# Substitutions in a minibinder against a Micromonospora DUF6221 protein

The target was a DUF6221 family protein from Micromonospora, and the sequence used may represent one domain of it. The site was a stretch of β-strands and their connecting loops.

Target sequence: MDDLVTWLRAQLDEDERVATAARQAAPGAWVSMYRDVHAIDSQAGSTSRVLTADTGVLAVHAARQDPARVLRRVTAQRRILDLHTGAHECSTLVYRQGVPEVDAFSYVLETEHCTTVLLLAAEYADQPGYQPEWRPE

Starting minibinder, 84 residues: SPEVEKYIGKLAKLLSPNLLKTLVQVVKLAAAKAVEEGDDDPNGPPAQFLNKFMELFGFTEEKQELARALYDAQRAKDRAEKNQ

This is the structural model for those sequences.
């Protein structure tokens, strides 16, 4: 089966599972200080140390990817995917001679995947089951 | 510390109980780390940790000034305890 939409939803489900568990373990916004990442939970009136990274720049990166941000991203990507699943009309941006142009409305058949869906899937191109023919042009 | 208690009291008039509790924990974490690292830079990582917290909760200028004063007072207290 090369059902891109089903596979992509499974990737989003896995991201949700992992982020939900992390939120439960370290509730609140993640903020770095030196090599440490702290979760700040203003509703509980508490802070906790989440992790210590090998470097400060790694802690900054990790804190920016806190569970709440991941869950918001998953929610947004599911909504975008739903709008572009099945037969639909959409506009796409294409590059001609390096210049972006808005393509005219394209009717996408139920058996096709528009560029938007391919771009959503490309985030997970390193995951098992990703098919090379899904690569956006 | 009378200075720490002074600024907590002023902030209690401006913040909800949970937000005040969280701020105090943030300040204690940042101040302890600043003393541990010998970091007196007002733009160093401990000060930026407090700044990020204040940004997350939209502190007004008055709240920010009091929170920084609390941080400075807490850092002074921690430094005095370290130097004993």
């Amino acid at each position: 089966m090369d059902d891109l939409v089903t596979w992509l939803r499974a990737q989003l489900d896995e991201d949700e599972r992992v982020a939900t568990a992390a939120r439960q373990a370290a509730p609140g916004a993640w903020v770095s200080m030196y090599r440490d990442v702290h979760a700040i939970d203003s509703q509980a009136g508490s802070t906790s140390r989440v992790l210590t990274a090998d470097t400060g720049v790694l802690a900054v990166h990790a804190a920016r990817q806190d569970p709440a941000r991941v869950l918001r991203r998953v929610t947004a990507q599911r909504r975008i995917l739903d709008l572009h699943t099945g037969a639909h009309e959409c506009s796409t941006l294409v590059y001609r001679q390096g210049v972006p142009e808005v393509d005219a409305f394209s009717y996408v058949l139920e058996t096709e995947h528009c560029t938007t869906v391919l771009l959503l899937a490309a985030e997970y191109a390193d995951q098992p089951g990703y098919q090379p023919e899904w690569r956006p042009e | 510390s009378p200075e720490v208690e002074k600024y907590i009291g002023k902030l209690a008039k401006l913040l909800s109980p949970n937000l005040l509790k969280t701020l105090v924990q943030v300040v204690k974490l940042a101040a302890a780390k600043a003393v541990e690292e010998g970091d007196d830079d007002p733009n160093g990582p401990p000060a930026q940790f407090l700044n990020k917290f204040m940004e997350l909760f939209g502190f007004t200028e008055e709240k920010q000034e009091l929170a920084r004063a609390l941080y400075d007072a807490q850092r002074a207290k921690d430094r005095a305890e370290k130097n004993q």

Helices 2 and 3 of the binder lay across target strand residues V31, M33, H38, I40 and G45 to T47, flanked by target loops carrying Y34 and S42. All structures and binding effects described here were computed, and none was measured. Each variant was made from, and compared with, the best design so far, called the current lead.

## 1. L19F and E37I

In helix 2 of the binder, L19 grazed target S42 and E37 rested against target Y34. Together, L19F and E37I were predicted to weaken binding, and the starting design remained the current lead. F19 made fuller contact with target S42 and I37 still met Y34, so the contacts did not explain the loss.

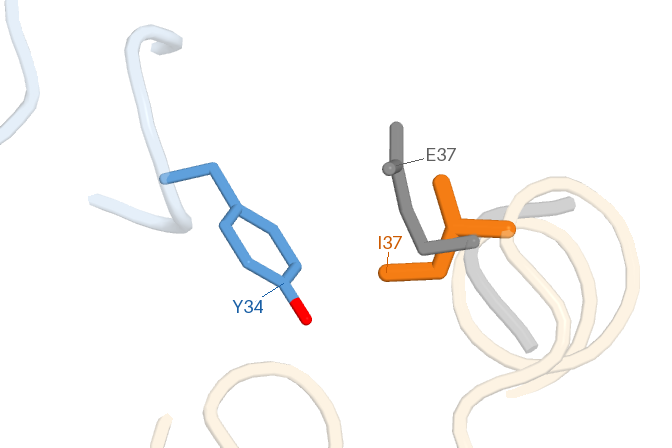
E37I beside target Y34, with the old side chain in gray, the new one in orange and the target in blue. These views use one predicted model apiece and draw its polar contacts as dashes; the text goes by what most predictions agree on, which may be fewer bonds.

## 2. L29M

L29M replaced a helix 2 leucine that lay against target H38 and T47. Predicted binding was stronger, and the variant became the current lead. The methionine kept target H38 and exchanged T47 for M33, while binder K33 gained a salt bridge to target D36. The flexible, unbranched chain may have suited this arrangement of the interface, although several other contacts also changed.

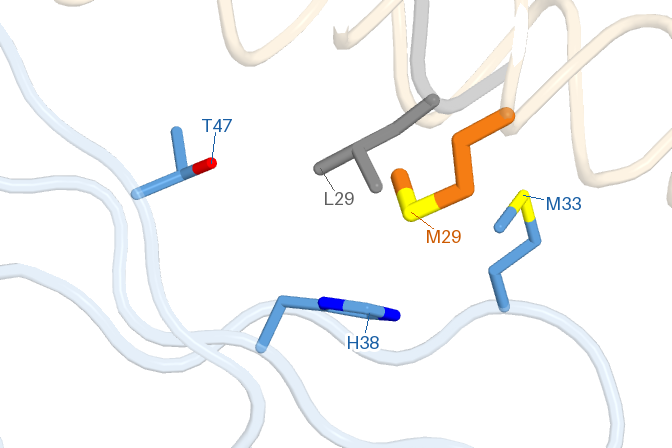
L29M with target M33, H38 and T47.

## 3. E37Y and F53M

E37Y changed a contact with target Y34, and F53M replaced a helix 3 ring that touched target I40 and T47. The pair was predicted to strengthen binding and was carried forward. Y37 stayed against target Y34, and M53 retained only I40. Aromatic packing between the tyrosines or a more adaptable fit over I40 could have helped, but neither substitution was tested alone.

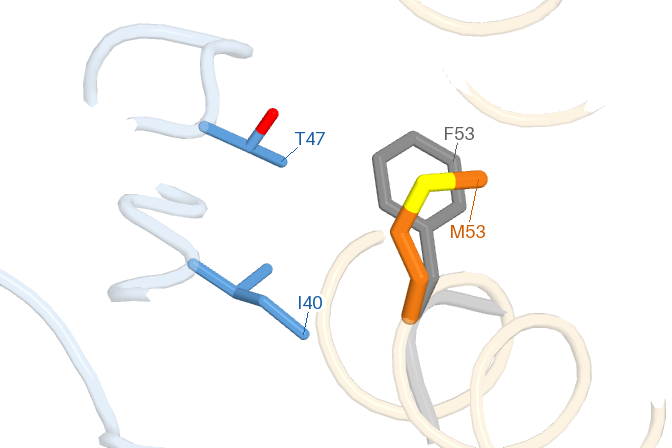
F53M with target I40 and T47.

## 4. P46M and F57V

P46M and F57V both fell in helix 3, where P46 met target M33 and Y34, and F57 covered target I40, S42 and G45. Predicted binding was much weaker, and both were discarded. M46 kept the proline's partners, but V57 had no stable contact and the binder shifted on the target. Losing either the rigid proline or the reach of residue 57 may have unsettled the helix.

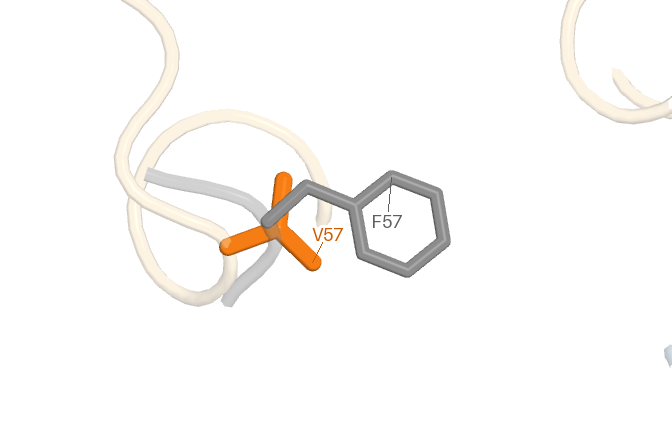
F57V, with the old binder laid onto the new pose.

## 5. K33M

K33M removed a helix 2 lysine that lay along target M33 and Y34 and formed the salt bridge to D36. Predicted binding was essentially unchanged, so the lysine stayed. The new methionine preserved both packing contacts without a charge, suggesting that the salt bridge brought little net benefit.

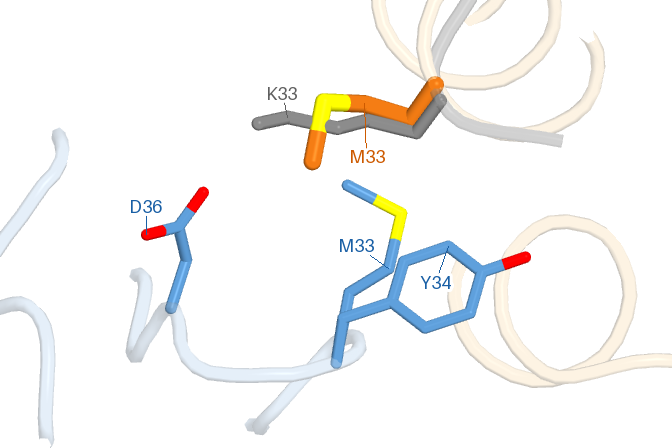
Binder K33M with target M33, Y34 and D36.

## 6. P45L and K52W

In helix 3, P45 touched target Y34 and K52 touched target V31. Combining P45L with K52W was predicted to weaken binding greatly, and the current lead was retained. Both new residues kept those partners, but the binder moved and its M29 lost target M33. One or both larger side chains may not have fitted the earlier pose.

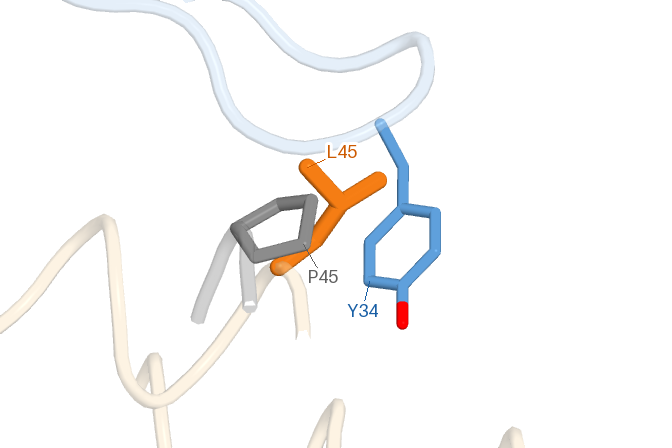
P45L beside target Y34.

## 7. Y37R and D39S

Y37R and D39S altered two partners of target Y34: binder Y37 packed against it, and D39, in the following loop, hydrogen-bonded to it. Predicted binding was weaker, and neither was kept. R37 still lay against the target ring, whereas S39 scarcely reached it. The lost hydrogen bond was a plausible cause, though the arginine could have contributed.

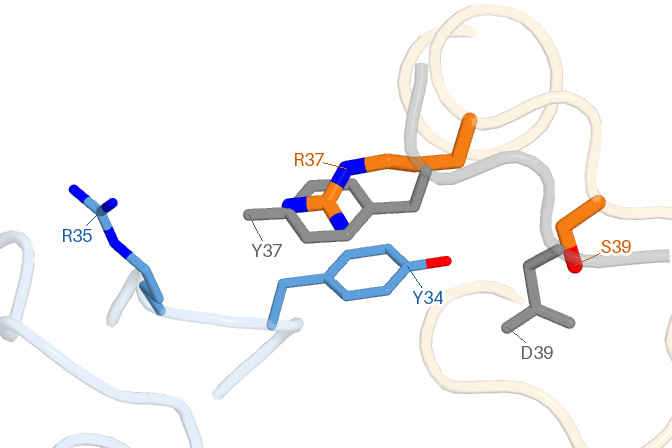
Y37R and D39S with target Y34 and R35.

## 8. M29W and F57S

M29W enlarged the residue facing target M33 and H38, while F57S shrank the one covering target I40, S42 and G45. The variant had much weaker predicted binding and was dropped. W29 added contact with target D36, but S57 only brushed S42. The indole may have crowded the site, or serine may have been too short to replace the phenylalanine's contacts.

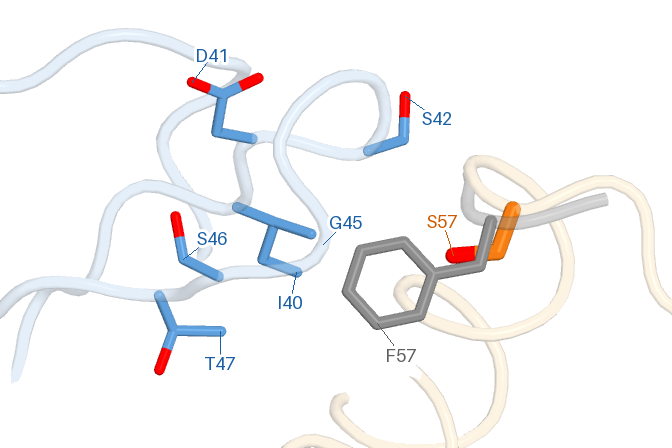
F57S with target I40, S42, G45 and neighboring residues.

## 9. P46S and M53K

P46S and M53K put polar side chains where the binder had met target M33 and Y34, and target I40, respectively. They were predicted to weaken binding sharply and were not adopted. Those contacts persisted, and K53 added a hydrogen bond to target T47. Partly burying a charge beside I40, or giving up the proline's nonpolar ring, probably cost more than that bond returned.

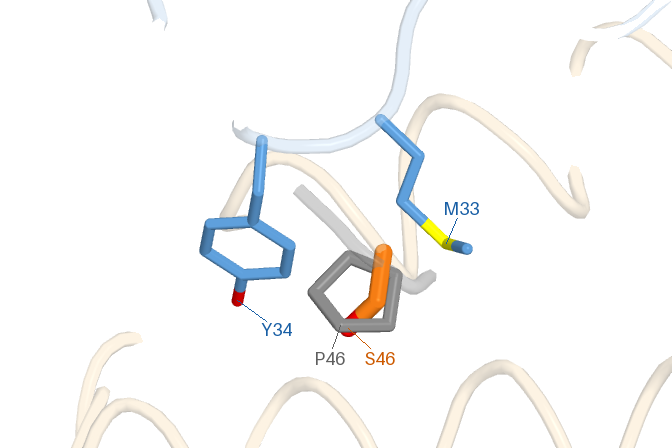
P46S with target M33 and Y34.

## 10. F49V and F57H

Binder F49, in helix 3, spanned target V31, M33, H38 and I40, while F57 met target I40, S42 and G45. With F49V and F57H, predicted binding was weaker, and the current lead stood. V49 reached only target V31 and M33, binder M53 lost I40, and H57 hydrogen-bonded to target S42. Reduced coverage of the strands was the likeliest explanation, although the two effects were not separated.

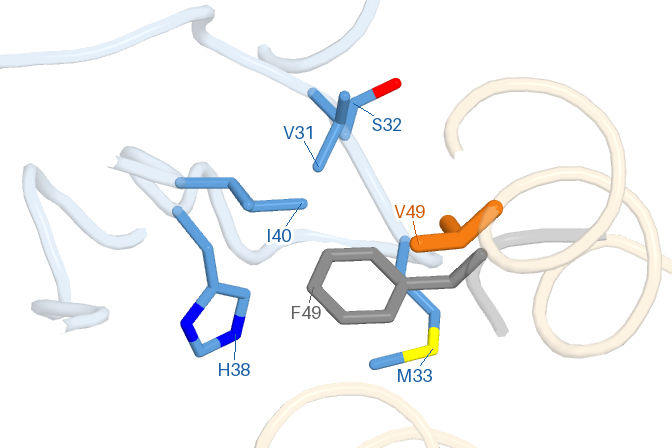
F49V with target V31, S32, M33, H38 and I40.

## 11. Y37R and P46E

Y37R and P46E introduced charges at two positions touching target Y34, the second of which also touched target M33. Predicted binding was much weaker, so the pair was set aside. R37 still met Y34, but binder E46, K33 and D39 all lost their interactions with it. The charges appeared to disrupt the cluster of residues around this target tyrosine.

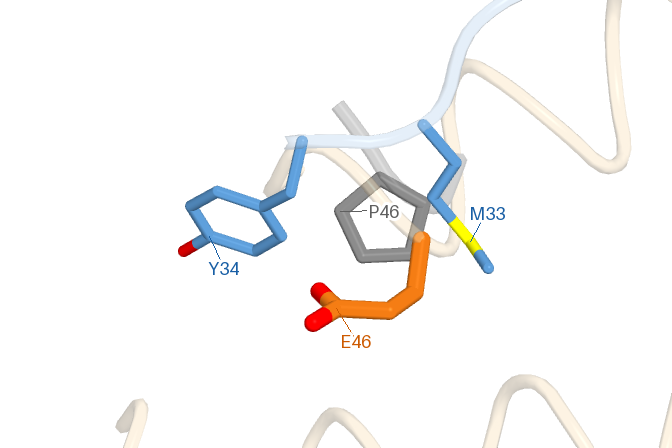
P46E with target M33 and Y34.

## 12. E61P

E61P changed a helix 4 residue with no stable target contact. It was predicted to weaken binding and was not kept. P61 made no stable contact either, yet binder M29 lost target M33, and contacts shifted around binder N18 and T22. Proline restricts the backbone and lacks an amide hydrogen, so it may have acted indirectly through the binder's fold.

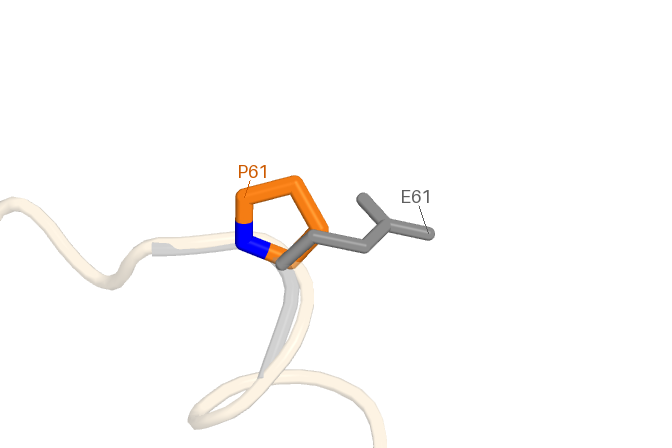
E61P, with the old binder laid onto the new pose.

## 13. K33Y and F57N

K33Y replaced the lysine contacting target M33, Y34 and D36, and F57N replaced the ring over target I40, S42 and G45. Predicted binding stayed about the same, leaving the current lead in place. Y33 kept the lysine's packing and hydrogen-bonded to target D36 and H38, while N57 hydrogen-bonded to target S42. These bonds may have offset the lost salt bridge and phenylalanine contacts.

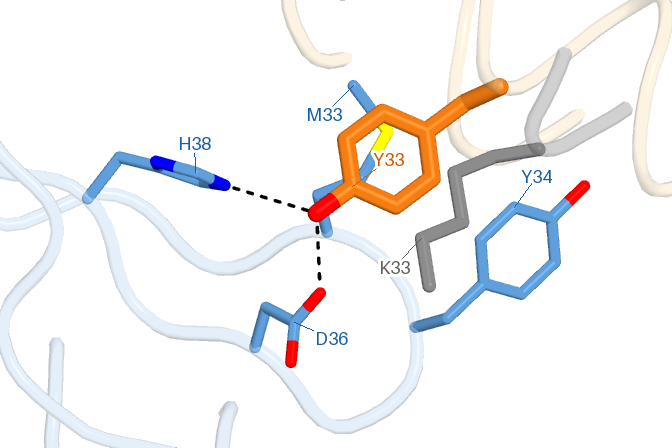
Binder K33Y with target M33, Y34, D36 and H38.

## 14. D72E

D72E lengthened an acidic helix 4 side chain that had no persistent contact with the target. There was no appreciable change in predicted binding, and the aspartate was retained. E72 also stayed out of the interface, consistent with a conservative substitution having little effect there.

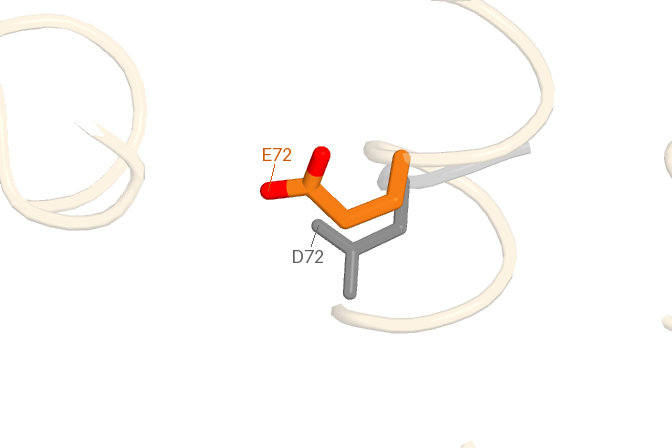
D72E in the binder.

## 15. M29F and F57D

M29F placed a ring at the position facing target M33 and H38, and F57D removed one from target I40, S42 and G45. Predicted binding was comparable to that of the current lead, which was kept. F29 touched only target H38, and D57 hydrogen-bonded to target S42. Both substitutions could have been neutral, or their effects could have cancelled.

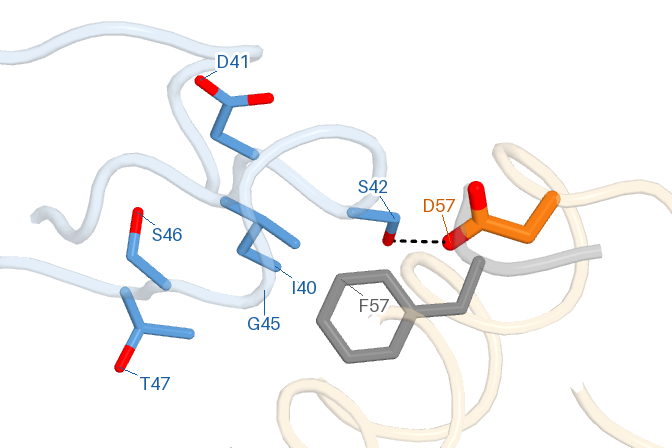
F57D with target I40, S42, G45 and neighboring residues.

## 16. F49S

F49S removed the ring spanning target V31, M33, H38 and I40. This single substitution was predicted to weaken binding greatly and was rejected. S49 formed a hydrogen bond to the backbone of target S32, but the ring's packing was gone and the binder shifted. As variant 10 had suggested, broad nonpolar contact here probably anchored helix 3.

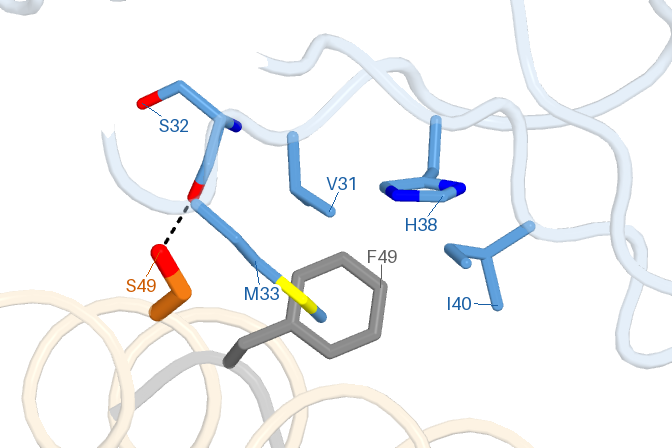
F49S with target V31, S32, M33, H38 and I40.

## 17. L19R and A34I

L19R and A34I changed helix 2 residues that only skimmed target G45 and Y34, respectively. Predicted binding was little changed, and neither was carried forward. R19 hydrogen-bonded to the backbone of target S42, binder N18 gained bonds to the backbone of target A44 and G45, and I34 remained marginal. Such peripheral hydrogen bonds may have gained little over bonds to water.

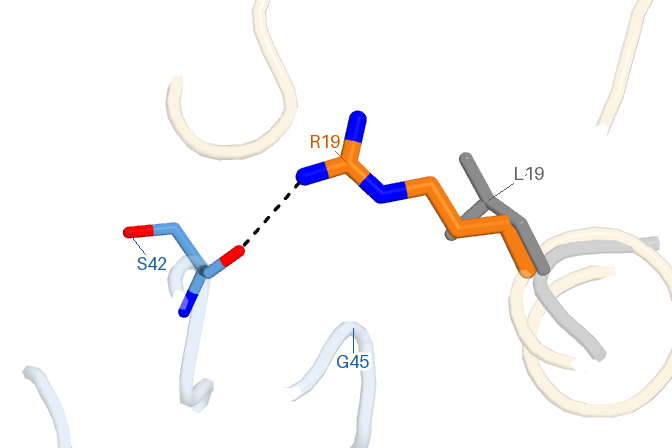
L19R with target S42 and G45.

## 18. M29L and F57D

M29L restored the original leucine where methionine had met target M33 and H38, and F57D again replaced the ring over target I40, S42 and G45. The combination was predicted to strengthen binding and became the current lead. L29 touched target H38, D57 hydrogen-bonded to target S42, and binder N18 engaged target Q43 and A44.

Variant 15 differed only at position 29, so leucine was favored over phenylalanine alongside D57. Because methionine had outperformed leucine in variant 2, either the aspartate supplied the gain or the preference at position 29 depended on its surroundings. F57D was never tested alone.

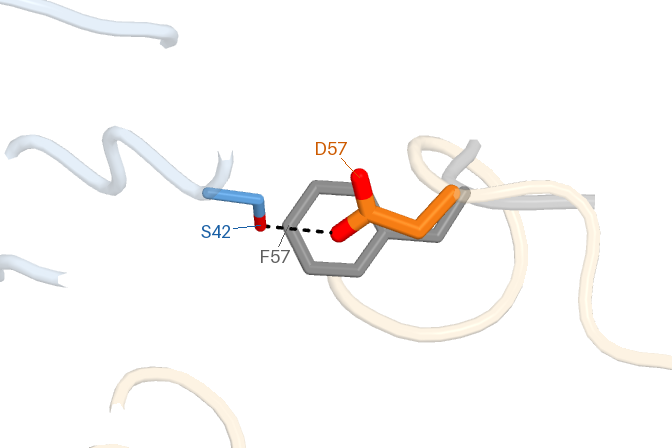
F57D beside target S42, with the old binder laid onto the new pose.

## The final design and what the target favors

Variant 18 was the best design overall. It differed from the start by E37Y, F53M and F57D, its predicted binding was much stronger, and its interface was modelled with confidence.

Final sequence: SPEVEKYIGKLAKLLSPNLLKTLVQVVKLAAAKAVEYGDDDPNGPPAQFLNKMMELDGFTEEKQELARALYDAQRAKDRAEKNQ

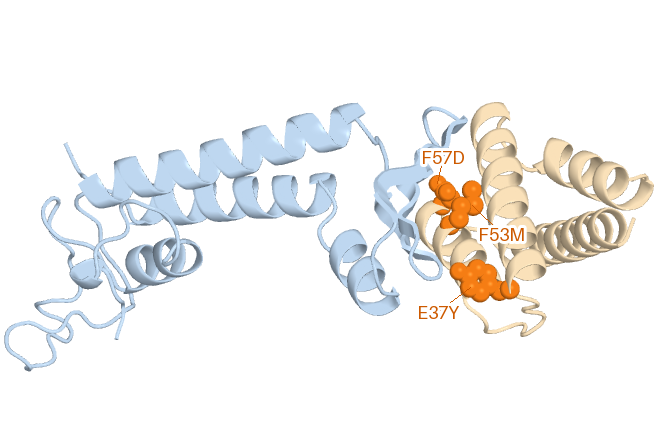
The final complex, with the target in pale blue, the binder in pale orange and side chains that differ from the start as orange spheres.

The predictions favored a largely nonpolar center over the target strands. The clearest requirement was a large ring at binder position 49, where phenylalanine covered target V31, M33, H38 and I40. Beside it, binder V26 and M53 met target I40, and position 29 did best with leucine or methionine against target H38, depending on context.

Around target Y34, the favored arrangement combined binder Y37, a hydrogen bond from D39, and the compact prolines P45 and P46. Every variant replacing either proline had much weaker predicted binding, although each carried a second substitution. Binder position 33 appeared to need no charge when its packing was preserved.

Toward the other target loop, binder N18 and Q25 hydrogen-bonded to the target backbone, but neither was varied. Position 57 did not require an aromatic ring: aspartate or asparagine bonded to target S42 in variants that matched or, with aspartate, exceeded the current lead.

The predictions argued against shrinking binder F49 or placing proline at position 61. On the less direct evidence of paired substitutions, they also disfavored tryptophan at 29 or 52, lysine at 53, arginine at 37, and valine or serine at 57. Extra hydrogen bonds did not by themselves ensure stronger predicted binding, and did not make up for lost central packing.